# Reading a nanobody interface, change by change

The target is a helix-turn-helix protein from *Roseibium alexandrii*, possibly a single domain of it.

Target sequence: MASSPQHKRDADYTKRKRQEAGRYVRRLRIENDLTQVKLAEAVGIKYYTFITQIESGKGRVPPEGLRDWAIALKVDPVEFAWNMLSFYDPETYDVLKIDRLSKKERVNATGRKEE

Starting nanobody: QVQLVESGGGLVQPGGSLRLSCAASGSDVEFRNMGWYRQAPGKQRELVAHIIPAGPTDYADSVKGRFTISRDNAKNTVYLQMNSLKPEDTAVYYCNENRGGGFFREGLGGSRNSSWGQGTQVTVSS

Modelled complex:
Amino acid sequence: MASSPQHKRDADYTKRKRQEAGRYVRRLRIENDLTQVKLAEAVGIKYYTFITQIESGKGRVPPEGLRDWAIALKVDPVEFAWNMLSFYDPETYDVLKIDRLSKKERVNATGRKEE
Amino acid sequence: QVQLVESGGGLVQPGGSLRLSCAASGSDVEFRNMGWYRQAPGKQRELVAHIIPAGPTDYADSVKGRFTISRDNAKNTVYLQMNSLKPEDTAVYYCNENRGGGFFREGLGGSRNSSWGQGTQVTVSS
């Protein structure tokens, strides 16, 4: 299926979200006193310049090994995964958020609602 | 160390409004999962609203449409705008920074690996 005109406008949005994700990763790296070299080593990446690209928004955190990234950056892996979705895959985030809320509501109904 | 200082609570009539503020130090609110919890007398502390680094927010069903969480990254401050207040909103409101994934983990509460403010009292009564 060929892309639609909406994808061109989404490209600018995607670029901004990648830059936001890059700042998030950079801040976490700095908080943990990690150089880009040390972060690359911790997540099994040979060339630290890949970290540089992620942090500038020219690349993204790879979906492979997200748990290793979370551990290296000392973030709860579930929190990190949801944040990665919200930056990189916002439609997937929105779908899963709606389903999570639906499951949460179903549990509340069967387990008793709180006032 | 992370310090969270709430302000803006008080006594207000039903239908009124308040804005709570949470000034943070030792952490950047832009890059952390921030939230507001409340605890009414005799009840467990419950999540009211949260905001994550990418910007999405979420709310307890009981406050949706009435409360809005926001942040000012330059002031390192998180807000809770509370409109159309009801007596049922009476509680101590707590600011929370969560580093344990609690906003996304059902049943864990937001307290694991969390920093909490001292709380600010909101009382809604005639």
């Amino acid at each position: 299926m060929a892309s639609s005109p909406q994808h061109k406008r989404d490209a600018d949005y995607t670029k901004r979200k990648r830059q936001e994700a890059g700042r998030y990763v950079r801040r976490l790296r700095i908080e943990n006193d990690l150089t880009q070299v040390k972060l690359a080593e911790a997540v099994g990446i040979k060339y630290y310049t890949f970290i540089t690209q992620i942090e500038s928004g020219k690349g993204r955190v790879p979906p492979e090994g997200l748990r290793d990234w979370a551990i290296a950056l000392k973030v709860d892996p579930v929190e990190f995964a949801w944040n990665m979705l919200s930056f990189y895959d916002p439609e997937t985030y929105d779908v899963l958020k709606i389903d999570r809320l639906s499951k949460k509501e179903r549990v509340n109904a069967t387990g008793r609602k709180e006032e | 160390q992370v310090q969270l200082v709430e302000s803006g609570g008080g006594l207000v009539q039903p239908g009124g409004s308040l804005r709570l503020s949470c000034a943070a130090s030792g952490s950047d609110v832009e890059f952390r999962n921030m939230g507001w919890y409340r605890q009414a007398p005799g009840k467990q502390r419950e999540l009211v609203a949260h905001i994550i680094p990418a910007g999405p927010t979420d709310y307890a069903d009981s406050v949706k449409g009435r409360f809005t969480i926001s942040r000012d990254n330059a002031k390192n401050t998180v807000y809770l705008q509370m409109n159309s207040l009801k007596p049922e909103d009476t509680a101590v409101y707590y600011c929370n920074e969560n580093r344990g994934g609690g906003f996304f983990r059902e049943g864990l509460g937001g307290s694991r690996n969390s920093s909490w403010g001292q709380g600010t009292q909101v009382t809604v009564s005639s």

The target's mostly helical site combines aromatic residues (Y24, W82, F87, Y93) with basic (R23, R27, K97, R100) and acidic ones (E31, D76, E79). Numbering runs sequentially along each chain, without an antibody scheme.

Every structure, gain and loss here is a computational estimate rather than a measurement. Each variant changes the nanobody and is compared with the parent, the best design so far.

## F103Y and F104A

Problem: What do F103Y and F104A do in CDR3?

Solution: The variant is expected to be a much weaker binder, with no reliable pose. F103 only grazes target R100, whereas F104 rests against target E79 and W82, so losing the latter ring is the likelier cause.

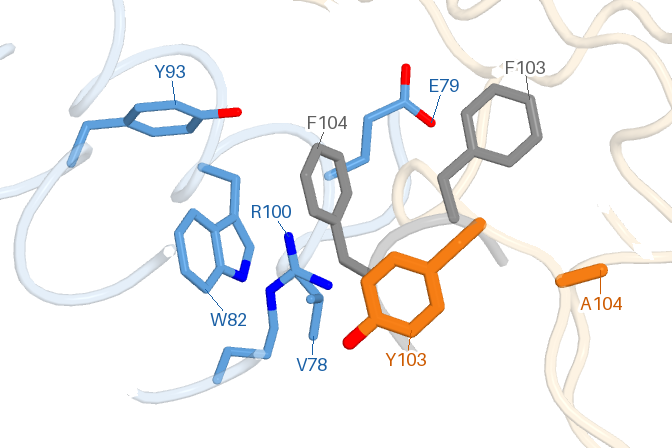
F103Y and F104A overlaid on the parent's pose near target E79, W82 and R100, with old side chains gray, new ones orange and target residues blue. Dashes in these pictures mark polar contacts in a single prediction; only those that persist from model to model count as bonds in the text.

## R32F and N33V

Problem: How does CDR1 respond to R32F and N33V?

Solution: Expect a much weaker binder. The parent's R32 forms a salt bridge with target E31, and its N33 lies against target E79. Hydrophobic replacements probably suit these acids poorly, and no dependable pose emerges.

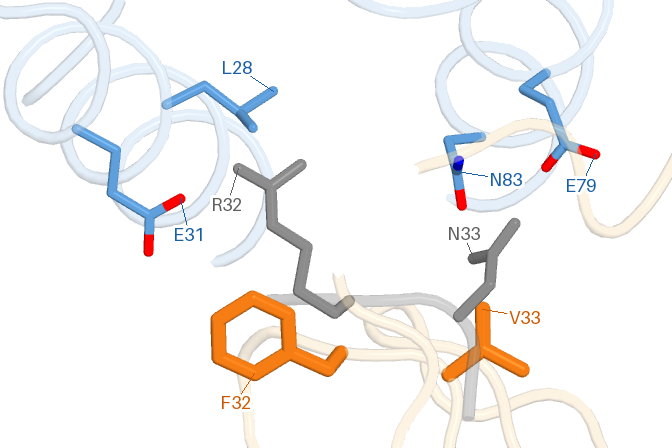
R32F and N33V beside target L28, E31, E79 and N83.

## G101S and F104M

Problem: What follows from G101S and F104M in CDR3?

Solution: Binding is predicted to be much weaker, and the placement is uncertain. Flexible methionine may not replace a flat ring against target W82, while serine adds bulk where glycine skims target D76 and E79.

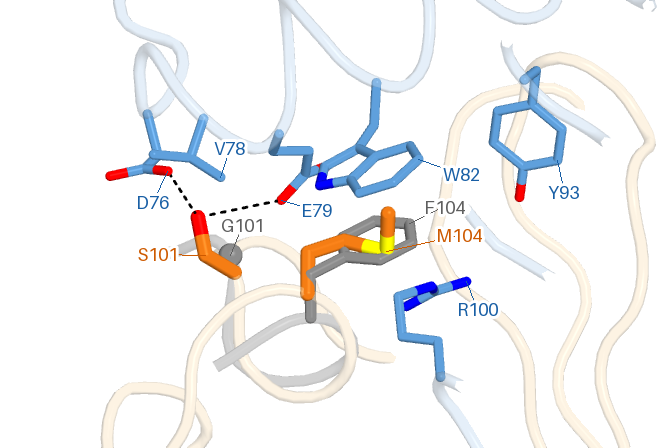
G101S and F104M near target D76, E79 and W82.

## P56D and F104W

Problem: How does P56D in CDR2 fare with F104W in CDR3?

Solution: This variant is expected to be a stronger binder and becomes the parent. D56 keeps proline's packing against target Y93, adding a hydrogen bond to it and a salt bridge to target K97. As the pose shifts, the larger W104 meets target W82 and Y93 and makes a backbone hydrogen bond with target R100. Either change could supply the gain.

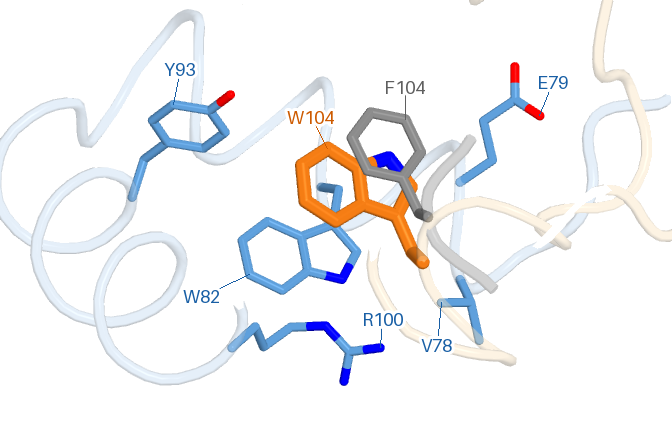
F104W among target E79, W82, Y93 and R100.

## T57V, G101D and L108I

Problem: What happens with T57V in CDR2 plus G101D and L108I in CDR3?

Solution: A much weaker binder is expected. G101's backbone hydrogen bond to target E79 disappears, perhaps because aspartate is crowded or repelled there. Position 57 still only brushes target K97. In the shifted pose, I108 grazes target N108 and A109, and new framework contacts with that pair apparently cannot compensate.

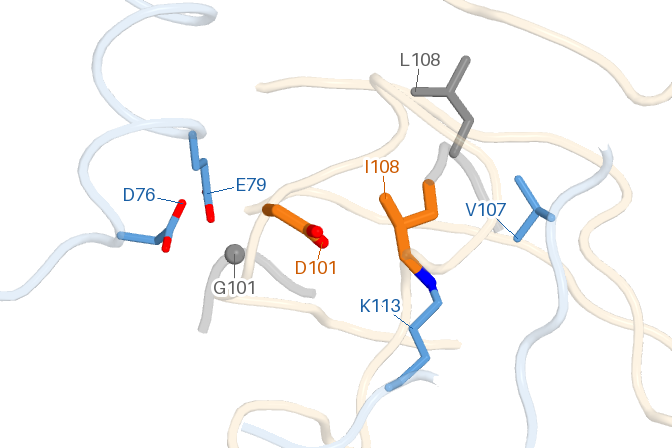
G101D and L108I, with the parent overlaid on the new pose, near target D76, E79, V107 and K113.

## E30W and G101Y

Problem: What comes of E30W in CDR1 and G101Y in CDR3?

Solution: The prediction is a much weaker binder. W30 gains packing against target R23, Y24 and R27, but the pose moves and binder F31 trades target R23 for L28. Y101 loses the backbone bond to target E79, again suggesting that glycine fits best.

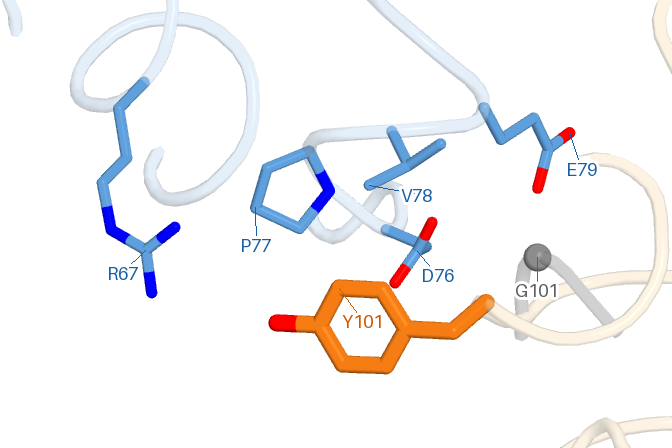
G101Y near target D76, V78 and E79.

## D56L and R105Y

Problem: Where do D56L in CDR2 and R105Y in CDR3 lead?

Solution: They are expected to give a weaker binder. Packing against target Y93 and V78 survives, but the salt bridges to target K97 and D76 vanish, which plausibly explains the decline.

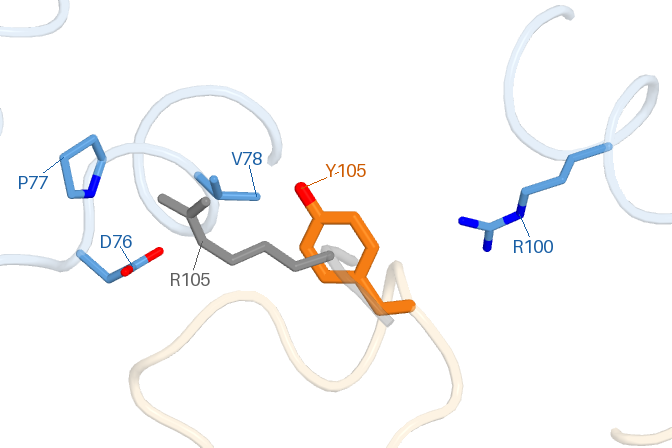
R105Y beside target D76, V78 and R100.

## N33K, A54W and W104V

Problem: What if all three CDRs change, through N33K, A54W and W104V?

Solution: Expected binding is much weaker, with no trustworthy pose. A54 sits against target S86 and F87, where tryptophan may not fit. Valine probably cannot span target W82 and Y93 as W104 does, and any attraction between K33 and target E79 seems insufficient.

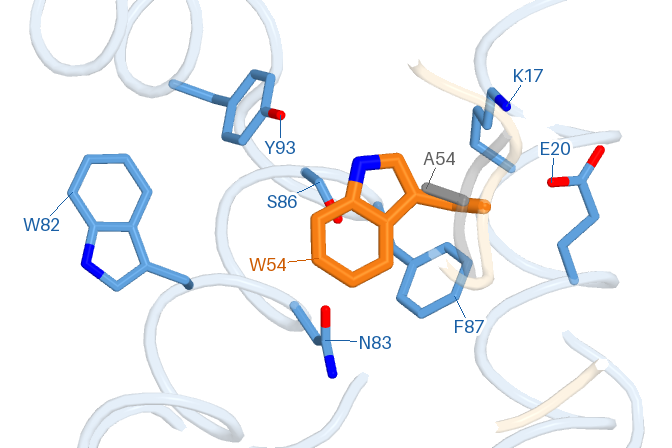
A54W overlaid on the parent's pose near target K17, S86 and F87.

## N33S, I52P and D56P

Problem: How does N33S in CDR1 combine with I52P and D56P in CDR2?

Solution: The result is expected to be a much weaker binder and cannot be placed reliably. Both I52 and D56 lean on target Y93 in the parent. Proline may distort the backbone at 52 and cannot reproduce aspartate's polar bonds at 56. Serine's share, near target E79, is unclear.

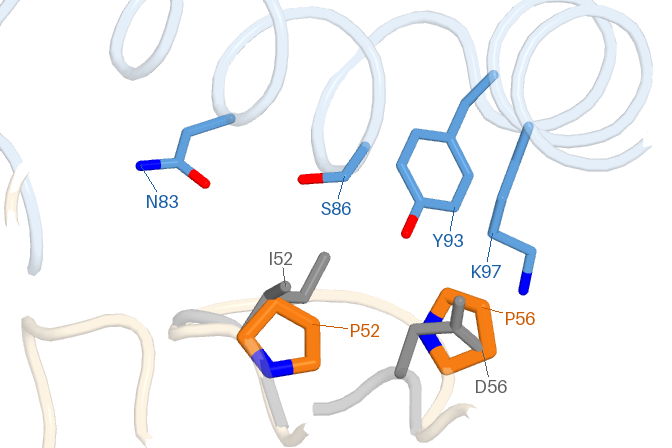
I52P and D56P overlaid on the parent's pose near target Y93 and K97.

## N33S, D56P and R105L

Problem: And if N33S and D56P accompany R105L in CDR3?

Solution: Here too, a much weaker binder is expected. S33 gains a hydrogen bond to target E79, while P56 and L105 retain packing. Losing both salt bridges and the hydrogen bond to target Y93 probably contributes.

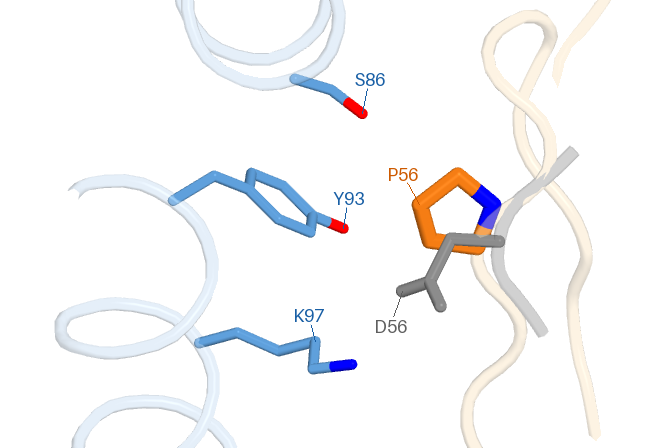
D56P beside target S86, Y93 and K97.

## I52L and D56N

Problem: What do I52L and D56N do in CDR2?

Solution: Predicted binding is weaker. Both residues still touch target Y93, and binder W104 picks up target V78. However, neutral N56 makes neither the hydrogen bond to target Y93 nor the bridge to K97, suggesting that aspartate's charge matters beyond its shape.

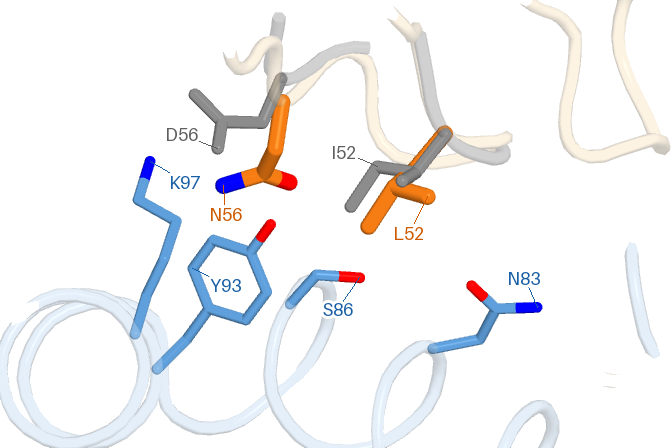
I52L and D56N near target Y93 and K97.

## N33D and I52P

Problem: How do N33D in CDR1 and I52P in CDR2 fare?

Solution: This is expected to be a much weaker binder, without a settled pose. D33 would put an acid beside target E79, and proline may disturb the packing against target Y93.

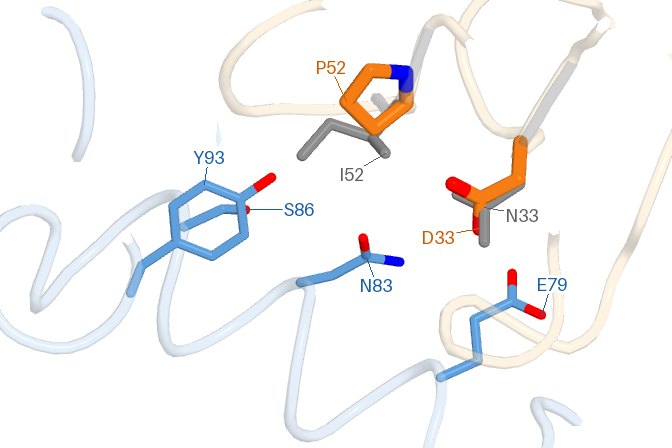
N33D and I52P overlaid on the parent's pose near target E79 and Y93.

## F31Q and G100L

Problem: What results from F31Q in CDR1 and G100L in CDR3?

Solution: Much weaker binding is predicted, and the pose is unresolved. Polar glutamine may poorly replace F31's packing against target R23, Y24 and R27. Leucine could crowd target D76 and E79, which G100 only skims.

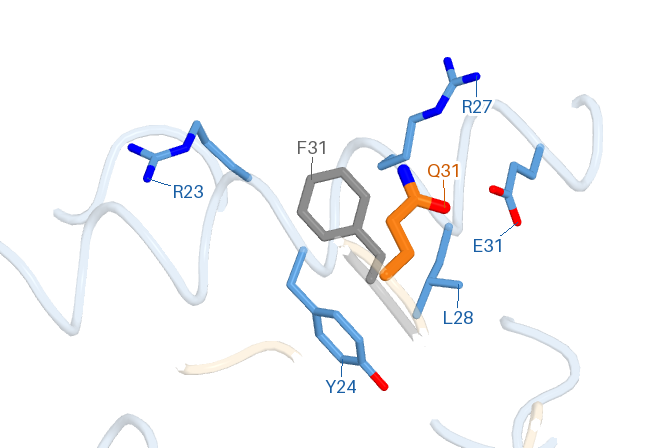
F31Q overlaid on the parent's pose near target R23, Y24 and R27.

## D56P and R105L

Problem: What do D56P and R105L do without N33S?

Solution: Expect a weaker binder than the parent. The pose shifts, keeping packing against target Y93 and V78 but losing both residues' polar bonds. The drop is smaller than with N33S included, suggesting that serine is costly there despite its hydrogen bond.

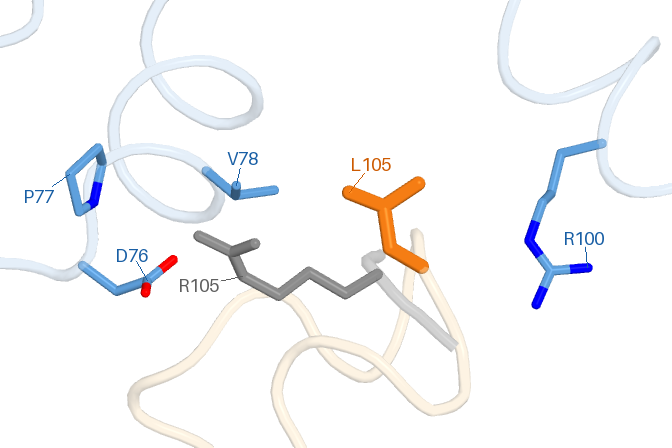
R105L beside target D76, V78 and R100.

## F31L and G102D

Problem: What is the effect of F31L in CDR1 with G102D in CDR3?

Solution: A stronger binder is expected, and both changes carry forward. Leucine preserves hydrophobic packing against target Y24 and R27 while releasing R23, and binder E30 gains a salt bridge to target R27. That bridge may help. D102 has no lasting contact to explain any contribution.

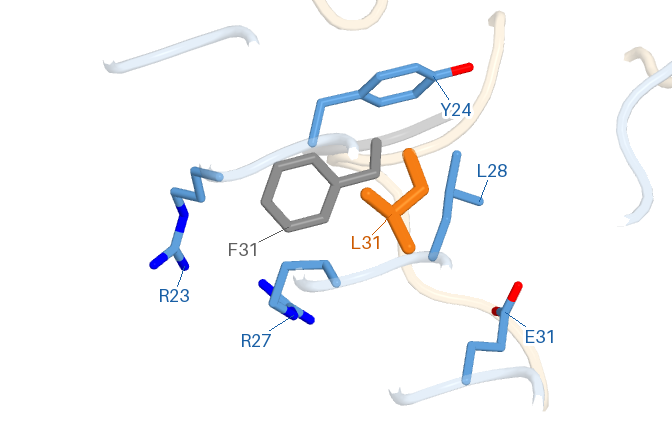
F31L among target R23, Y24, R27 and L28.

## D58N, W104F and R105G

Problem: How does D58N in CDR2 combine with W104F and R105G in CDR3?

Solution: The variant is expected to be a stronger binder and replaces the parent. N58 loosens its contact with target L101, and G105 gives up arginine's contacts, including the bridge to target D76. However, F104 nestles against target W82, Y93, K97 and R100, F103 settles onto target E79 and W82, and T57 gains a backbone hydrogen bond to target K97. Glycine may let the loop seat both rings, though no change is isolated.

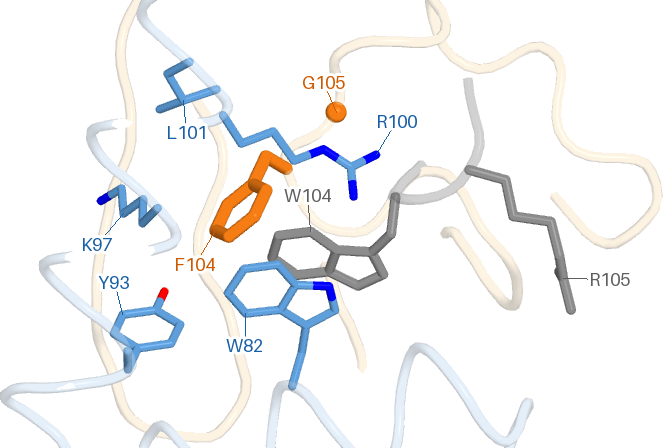
W104F and R105G, with the parent overlaid on the new pose, near target W82, Y93, K97 and R100.

## What this target wants

The best design carries F31L, P56D, D58N, G102D and R105G. It is expected to be a much stronger binder than the start, with a confidently modelled interface.

Final sequence: QVQLVESGGGLVQPGGSLRLSCAASGSDVELRNMGWYRQAPGKQRELVAHIIPAGDTNYADSVKGRFTISRDNAKNTVYLQMNSLKPEDTAVYYCNENRGGDFFGEGLGGSRNSSWGQGTQVTVSS

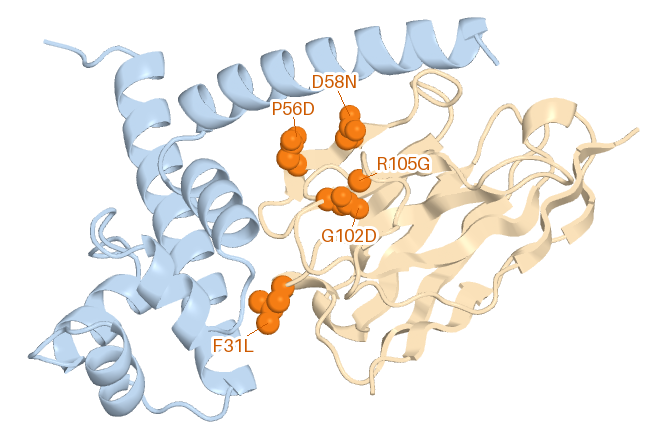
The final complex, with the target pale blue, the binder pale orange and side chains that differ from the start as orange spheres.

Because changes come in groups, individual preferences remain inferences. The predictions favor aspartate at binder position 56, facing target Y93 and K97, and aromatic rings at 103 and 104 around target W82. In CDR1 they favor hydrophobic L31 against target Y24, acids at 28 and 30 near target R27, and R32 opposite target E31. The binder's R105 salt bridge appears dispensable when CDR3 repacks.

They also favor keeping the binder's N33, I52, small A54 and glycines at 100 and 101. They disfavor proline at 52, a neutral residue at 56, added bulk at 101 and a nonaromatic side chain at 104.